Substitutions in a minibinder against a SLAP domain-containing protein

The target is a SLAP domain-containing protein from Bacillaceae.

Target sequence: MQKLLYEPTWDKALSDKDRTLINRVFLETKASTNNKIEFSKIREAFNHKGELLVMVLIHNSTKVEFVFKEEMLHYVENDIVIAAHVFTLPSLISEPGTSMPWTFIFPVETLRSMPALNNGKLEFAIN

Starting binder sequence: MKKYTKEEADLIIDLFSEYAAEHGISAEFYLDKFEGMTKNEAANWILKNFGKEIKEYYKKRLQ

Predicted complex (target, then binder):
């Protein structure tokens, strides 16, 4: 039903270690029949510029494609919004019935506090 | 295996980093792929696996 899908660049570039981790997260967090877009965090890191990297599975259990257009996302630790950033990602197309890995990059200026990089999650901002 | 100057290899690696970021892959998550490679070996791998894609990406950026 729900399928794990690697974007072609991911399929070629991904290390075996990360591929194993992503597969494990998919099996543990397969999207429900909630008919919505959900995230399961795979891991976090900082890059050399100090930006926060959040790798997630994007679960689309809907019947339509989803594309990020001016979507505010929150990175949250212990119910505290650590970072907030608006994403427009025309190259990212989330197909219906698929789960797909993607890394969201939060610029340094969007960090509201220092992340612990532990038990974080990615969420849509609720207005 | 083609031999690139240091400058050529650096450029190929930088272009791949830009291309990969457009596809949601940060260098922190793919560098294990290049473990044990020289810059020249990494540049050759990149062009073998993504050469067409990088050329198209670069052309679009110039136009």
């Amino acid at each position: 039903m729900q399928k794990l899908l690697y974007e072609p660049t991911w399929d070629k570039a991904l290390s075996d270690k990360d591929r194993t981790l992503i597969n494990r997260v998919f099996l543990e967090t397969k999207a429900s029949t909630n008919n919505k877009i959900e995230f399961s965090k795979i891991r976090e890191a900082f890059n050399h510029k100090g930006e926060l990297l959040v790798m997630v599975l994007i679960h689309n259990s809907t019947k339509v494609e989803f594309v990020f257009k001016e979507e505010m996302l929150h990175y949250v630790e212990n119910d505290i919004v650590i970072a907030a950033h608006v994403f427009t990602l025309p190259s990212l197309i989330s197909e219906p019935g698929t789960s797909m890995p993607w890394t969201f990059i939060f610029p340094v200026e969007t960090l509201r506090s220092m992340p612990a990089l532990n038990n974080g999650k990615l969420e849509f901002a609720i207005n | 295996m083609k031999k690139y100057t240091k400058e050529e290899a650096d450029l190929i690696i930088d272009l791949f980093s830009e291309y990969a970021a457009e596809h949601g892959i940060s260098a922190e998550f793919y560098l294990d792929k290049f473990e044990g490679m020289t810059k020249n070996e990494a540049a050759n791998w990149i062009l073998k696996n993504f050469g067409k894609e990088i050329k198209e990406y670069y052309k679009k950026r110039l136009q």

All structures here are generated by a model, and all effects on binding are computed from them rather than measured.

1. Problem: In the starting design, binder His23 in helix 1 hydrogen-bonds to and rests against target Glu7 and Thr9, while its backbone bonds to target Trp10. Does His23→Ile compromise binding? Solution: Yes, it is predicted to. The variant cannot be placed reliably on the target. Isoleucine has no polar side-chain atoms, so losing the histidine's hydrogen bonds is a plausible cause. The start remains the running best.

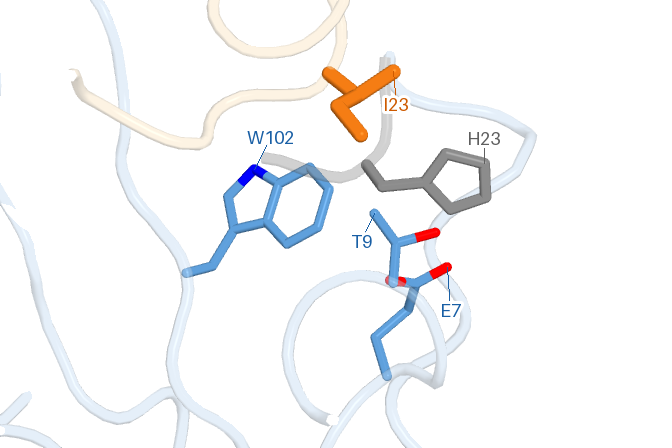
His23→Ile with target Glu7, Thr9 and Trp102, showing the old side chain in gray, the new one in orange and target residues in blue. The close-ups each come from a single predicted structure, whose polar contacts are dashed; the discussion ignores those that don't recur across predictions.

2. Problem: Binder Tyr19 and His23 both hydrogen-bond to target Thr9, and binder Ile25, in the loop after helix 1, lies against target Thr9 and Trp10. Is the Tyr19→Asn + His23→Val + Ile25→Val variant predicted to bind more strongly? Solution: No, it is predicted to bind more weakly and is dropped. No trustworthy arrangement emerges. All three side chains shrink, which may leave Thr9 poorly covered, but their effects cannot be separated.

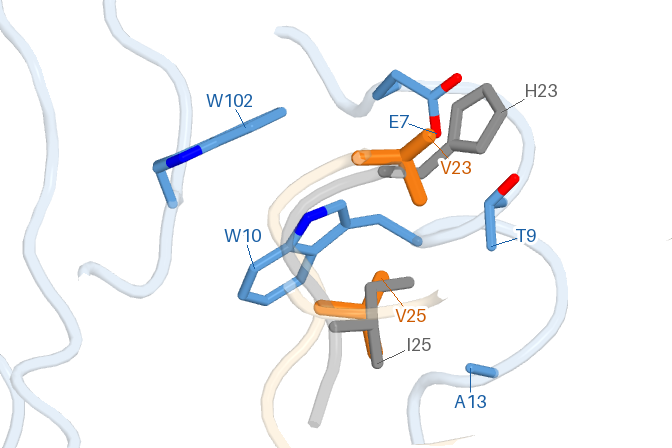
His23→Val + Ile25→Val with target Glu7, Thr9, Trp10, Ala13 and Trp102.

3. Problem: The backbone of binder loop residue Gly24 hydrogen-bonds to target Thr103. In binder helix 2, Glu28 touches target Asn47 and Leu53, and Phe29 touches target Arg43, Ala45, Leu53, Met55 and Thr103. Does Gly24→Pro + Glu28→Asn + Phe29→Ser reduce affinity? Solution: Yes, computed affinity decreases, so the start stays. The binder's placement is uncertain. A stiffer loop, a lost charge or the missing nonpolar ring could each contribute.

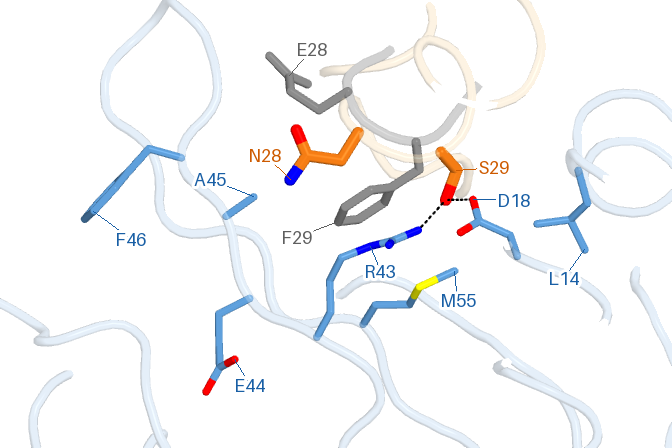
Glu28→Asn + Phe29→Ser with target residues including Leu14, Asp18, Arg43, Ala45 and Met55.

4. Problem: Binder Tyr19, in helix 1, leans on target Thr9 and hydrogen-bonds to it. Does Tyr19→Lys affect binding? Solution: It seems to: modelled binding weakens, and tyrosine stays. There is no dependable structure to inspect, but a charged, flexible side chain may cover the threonine less well than a largely nonpolar one.

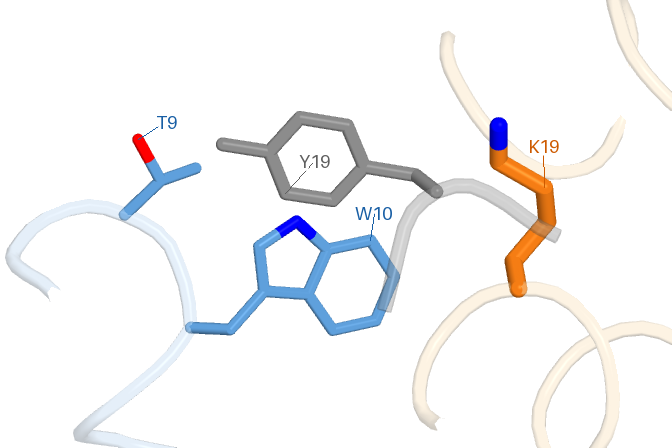
Tyr19→Lys with target Thr9 and Trp10.

5. Problem: Binder Asp32, in helix 2, forms a salt bridge with target Lys17. Which word fits the Asp32→Asn variant's predicted binding, stronger or weaker? Solution: Stronger, by a large margin, and it becomes the running best. Asn32 touches and hydrogen-bonds to target Asp18. Binder Glu28 trades target Asn47 and Leu53 for a salt bridge with Arg43, and binder Phe29 reaches target Trp10. Aspartate probably suffered repulsion from Asp18 despite its salt bridge, whereas a neutral amide of similar size can donate a hydrogen bond to that acid.

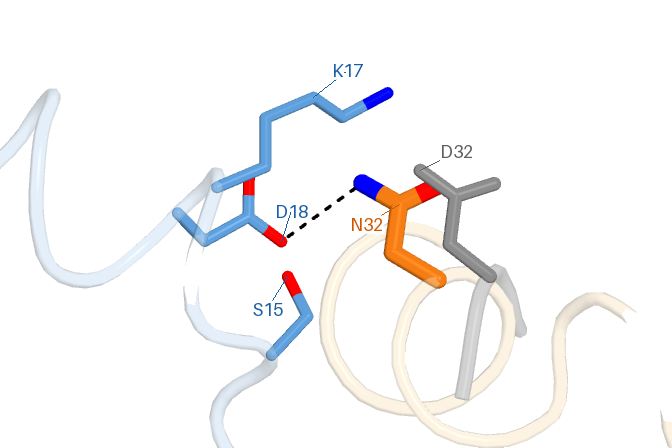
Asp32→Asn with target Ser15, Lys17 and Asp18.

6. Problem: Binder Phe29 now sits among target Trp10, Leu14, Asp18 and Met55. Does Phe29→Tyr compromise binding relative to the running best? Solution: Yes, the predicted loss is large, and the substitution is discarded. The model finds no convincing placement. The site may lack room for the added hydroxyl, which would also be costly to bury without a well-placed partner.

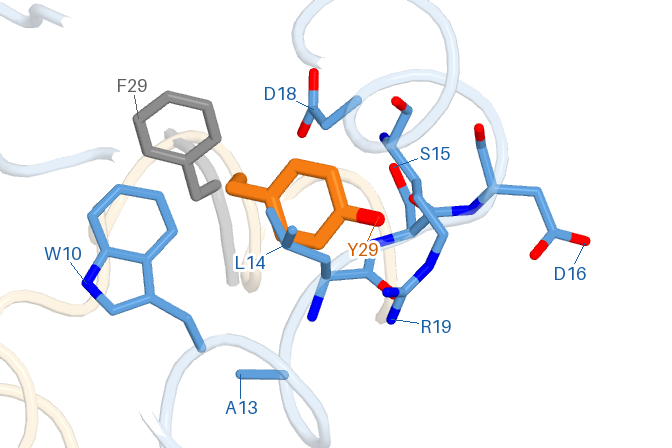
Phe29→Tyr laid onto the earlier design's pose, with target residues including Trp10, Ala13, Leu14 and Asp18.

7. Problem: Take the same binder Phe29, against target Trp10, Leu14, Asp18 and Met55. Is the Phe29→Val variant predicted to bind more strongly? Solution: Yes, it is, and Val29 joins Asn32 in the running best. Valine keeps only the Trp10 and Met55 contacts. Binder Ser26 gains contact with target Leu53 and a hydrogen bond to Thr103, and binder Lys33 bonds to the backbone of target Leu14. A compact nonpolar side chain may let its neighbors settle closer.

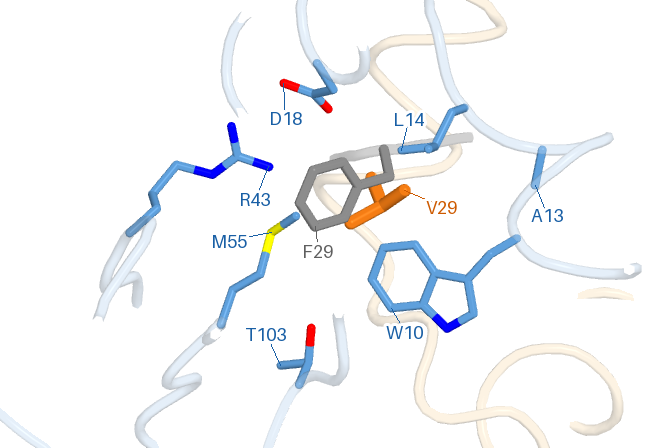
Phe29→Val with target residues including Trp10, Leu14, Asp18 and Met55.

8. Problem: Binder Gly24 holds target Thr103 through backbone hydrogen bonds, one of them to the target's own backbone. Does Gly24→His reduce affinity? Solution: Yes, affinity is expected to decrease, and glycine stays. His24 touches target Trp102, but the bonds to Thr103 disappear, as do binder Ser26's contacts with that residue. A side chain here probably keeps the loop from lying close to the target strand.

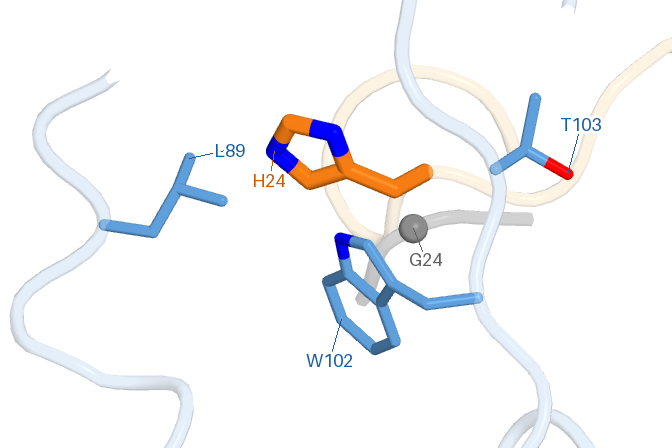
Gly24→His with target Leu89, Trp102 and Thr103.

9. Problem: Binder Leu31 in helix 2, and Gly51 and Tyr57 in helix 4, make no lasting contact with the target. Does Leu31→Asn + Gly51→Pro + Tyr57→Lys affect binding? Solution: It seems to: predicted binding improves, and all three enter the running best. None of the new residues engages the target consistently. The backbone of binder Glu22 gains a hydrogen bond to target Ser91, while binder Ser26 and Lys33 lose theirs to target Thr103 and Leu14. These contacts do not explain the gain, and no single substitution can be credited.

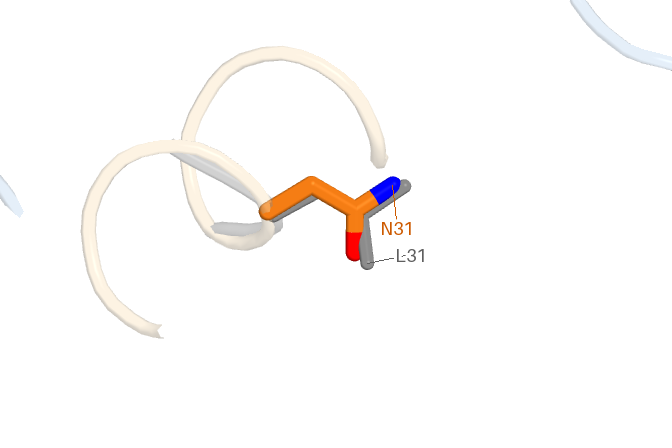
Leu31→Asn, with no target residue near enough to draw.

10. Problem: Binder Ala27, in helix 2, has no regular partner on the target. Is the Ala27→Glu variant's computed binding stronger or weaker? Solution: Neither; it is about equal, and alanine stays. Glu27 reaches target Asn47 and His48 and hydrogen-bonds to the latter. The cost of taking a flexible, charged side chain partly out of water may offset these additions.

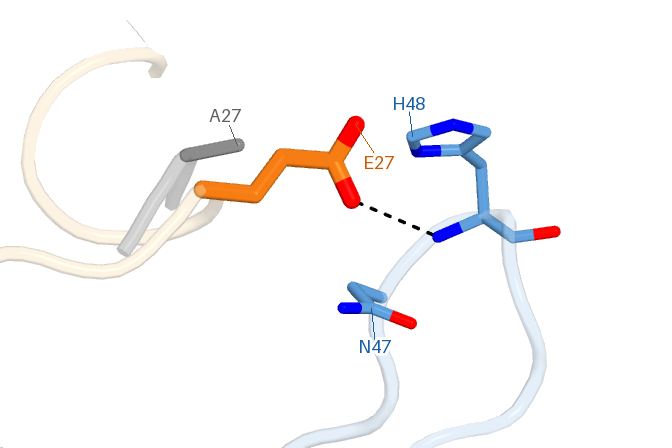
Ala27→Glu with target Asn47 and His48.

11. Problem: Binder Phe16, in helix 1, makes no persistent target contact. Does Phe16→Tyr compromise binding relative to the running best? Solution: No, it is predicted to match it, and is not carried forward. Tyr16 only grazes target Ala13, probably too lightly to matter.

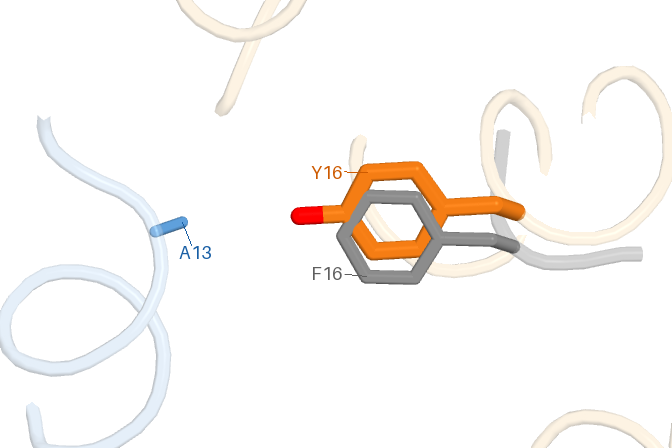
Phe16→Tyr with target Ala13.

12. Problem: In the running best, binder Tyr19 both touches and hydrogen-bonds to target Thr9. Is the Tyr19→Phe variant predicted to bind more strongly? Solution: No, the prediction is comparable, and tyrosine remains. Phe19 still lies against Thr9 without the hydrogen bond, suggesting that the hydroxyl adds little.

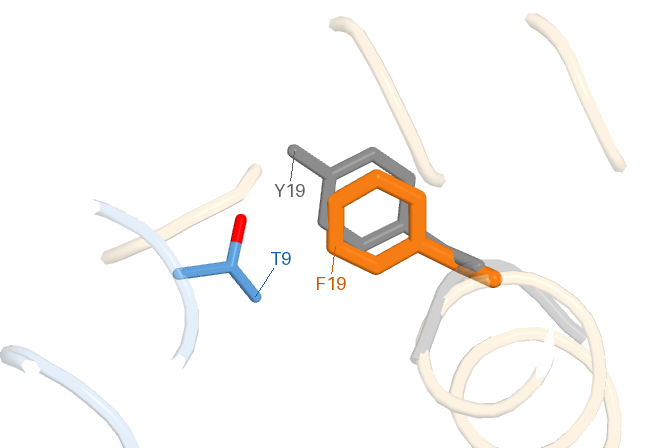
Tyr19→Phe with target Thr9.

13. Problem: Binder Gly24 still pairs its backbone with target Thr103. Does Gly24→Pro alone reduce affinity? Solution: Yes, predicted affinity falls sharply, and glycine is retained. Pro24 touches target Trp102 and keeps a bond to Thr103, but the backbone-to-backbone bond is gone. Binder Tyr19 and Glu22 also let go of target Thr9 and Ser91. Proline lacks a backbone NH and restricts the chain, so, like histidine, it probably spoils a close fit that glycine allows.

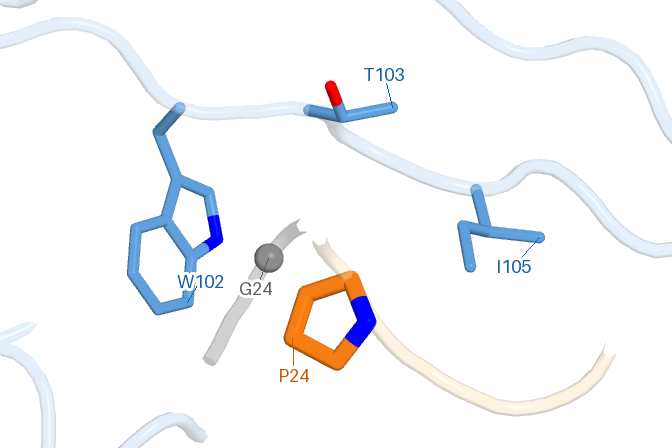
Gly24→Pro with target Trp102, Thr103 and Ile105.

14. Problem: Binder Tyr19 offers target Thr9 an aromatic ring and a hydrogen bond. Does Tyr19→Met affect binding? Solution: It doesn't appear to in the model, so the running best is unchanged. Met19 also rests on Thr9. With phenylalanine tolerated and lysine disfavored in the starting design, nonpolar bulk seems to matter more than a ring.

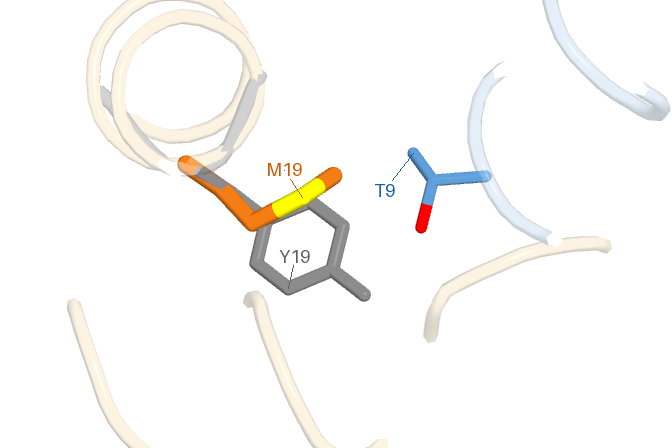
Tyr19→Met with target Thr9.

15. Problem: Binder Asn32 sits against target Asp18 and hydrogen-bonds to it. Pick the word for the Asn32→Met variant's expected binding: stronger or weaker? Solution: Weaker, so asparagine stays. Met32 lies along target Ser15 and Lys17 instead, and binder Glu22 loses its bond to target Ser91. Nonpolar contact on this polar patch apparently cannot replace the bond to Asp18.

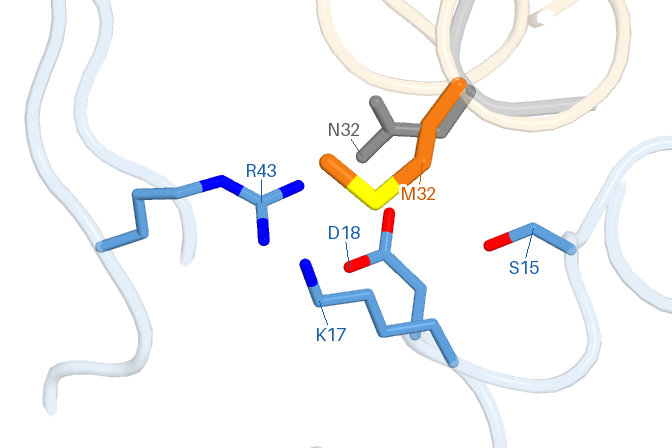
Asn32→Met with target Ser15, Lys17, Asp18 and Arg43.

16. Problem: Start again from binder Asn32, bonded to target Asp18. Does Asn32→Ser compromise binding relative to the running best? Solution: Yes, it compromises predicted binding and is set aside. Ser32 hydrogen-bonds to target Ser15 and makes no contact with Asp18. Polarity alone seems insufficient, perhaps because serine is too short to reach the acid.

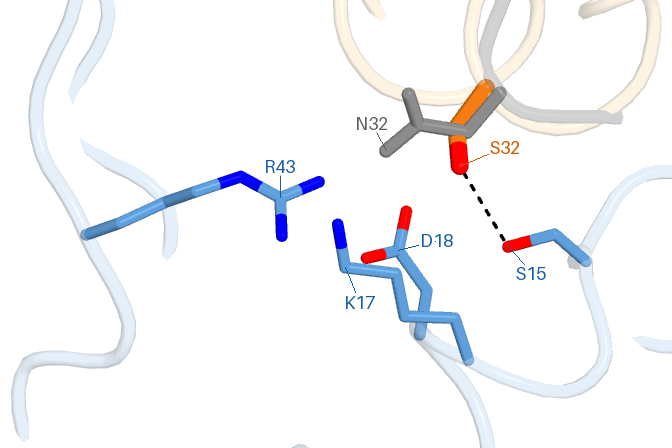
Asn32→Ser with target Ser15, Lys17, Asp18 and Arg43.

17. Problem: Binder His23 retains its hydrogen bonds to target Glu7, Thr9 and Trp10. Made in the current running best, is the His23→Ile variant predicted to bind more strongly? Solution: No, it is again predicted to bind more weakly, and histidine stays. Ile23 touches Thr9 and keeps the backbone bond to Trp10, but loses both side-chain hydrogen bonds and all contact with Glu7. This supports the inference that histidine's polar ring matters here.

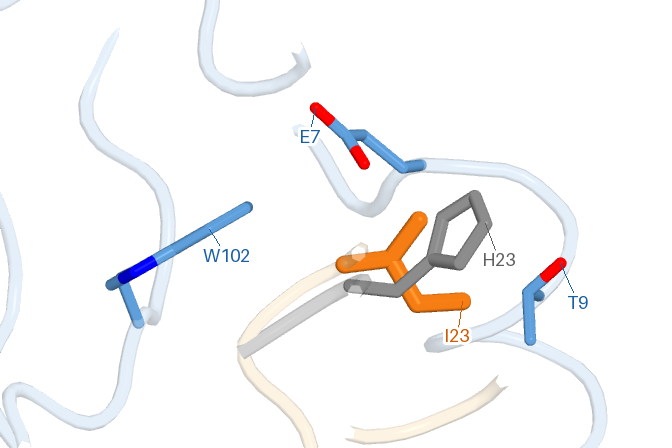
His23→Ile with target Glu7, Thr9 and Trp102.

18. Problem: Binder Val29 nestles against target Trp10 and Met55. Does Val29→Ile reduce affinity? Solution: No, computed affinity seems steady, and valine is kept. Ile29 touches the same residues. The site appears to accept either branched aliphatic side chain more readily than an aromatic ring.

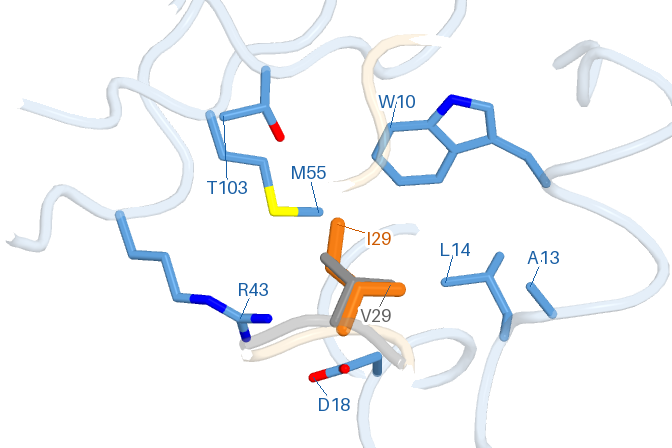
Val29→Ile with target residues including Trp10, Leu14, Arg43 and Met55.

19. Problem: Binder Lys33, in helix 2, rests on target Ala13. Does Lys33→Ile affect binding? Solution: It seems to: modelled binding weakens greatly, and lysine stays. Ile33 touches target Ala13, Leu14 and Ser15, but binder Glu28 and Asn32 lose their close packing with target Arg43 and Asp18. Branching near the backbone may push helix 2 out of position, and the lost charge could also matter.

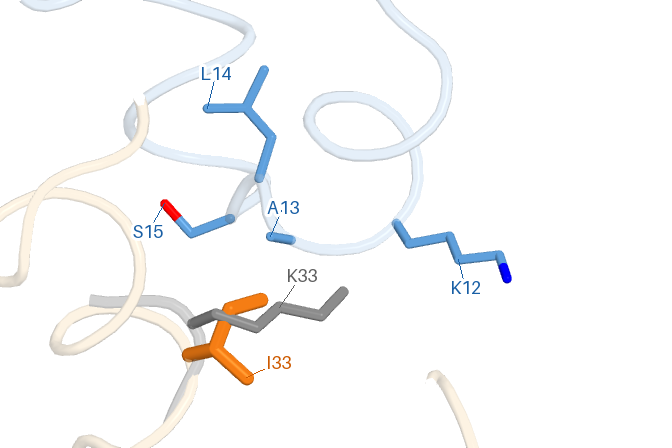
Lys33→Ile with target Lys12, Ala13, Leu14 and Ser15.

The best design overall is variant 9, which differs from the start by Phe29→Val + Leu31→Asn + Asp32→Asn + Gly51→Pro + Tyr57→Lys. It is predicted to bind far better than the start, and its interface is modelled with confidence.

Final binder sequence: MKKYTKEEADLIIDLFSEYAAEHGISAEVYNNKFEGMTKNEAANWILKNFPKEIKEKYKKRLQ

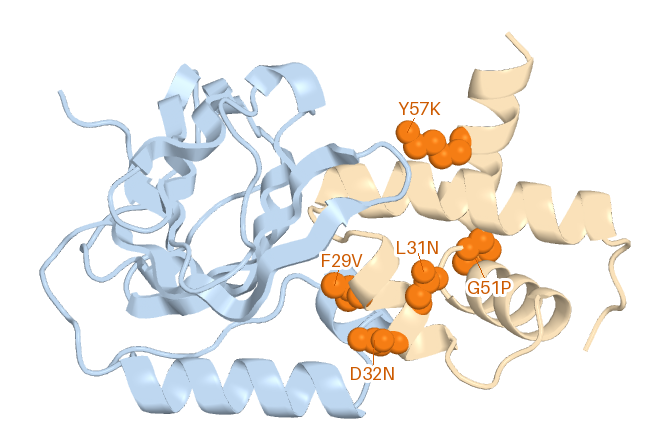
The whole final complex, with the target in pale blue, the binder in pale orange and side chains that differ from the start as orange spheres.

The predictions favor a binder that meets this target mainly with the end of helix 1, the following loop and helix 2. Around target Glu7, Thr9 and Trp10, they favor a hydrogen-bonding histidine at binder position 23 and a sizeable, largely nonpolar side chain at 19, where tyrosine, phenylalanine and methionine serve about equally. Glycine is preferred at binder position 24, where the backbone pairs with target Thr103.

In binder helix 2, they favor valine or isoleucine at 29 against target Trp10 and Met55, asparagine at 32 facing target Asp18, and lysine at 33 over target Ala13. The final model also pairs binder Glu28 with target Arg43 and sets binder Ile25, Trp45, Asn49 and Phe50 along the target helix bearing Thr9, Trp10 and Lys12, though none of these binder positions is tested alone.

The predictions disfavor lysine at binder position 19, isoleucine at 23 or 33, histidine or proline at 24, aromatic rings at 29 (especially tyrosine), and aspartate, methionine or serine at 32. Extra contacts alone, as with Glu27 or Ile33 on the binder, do not ensure better predicted binding.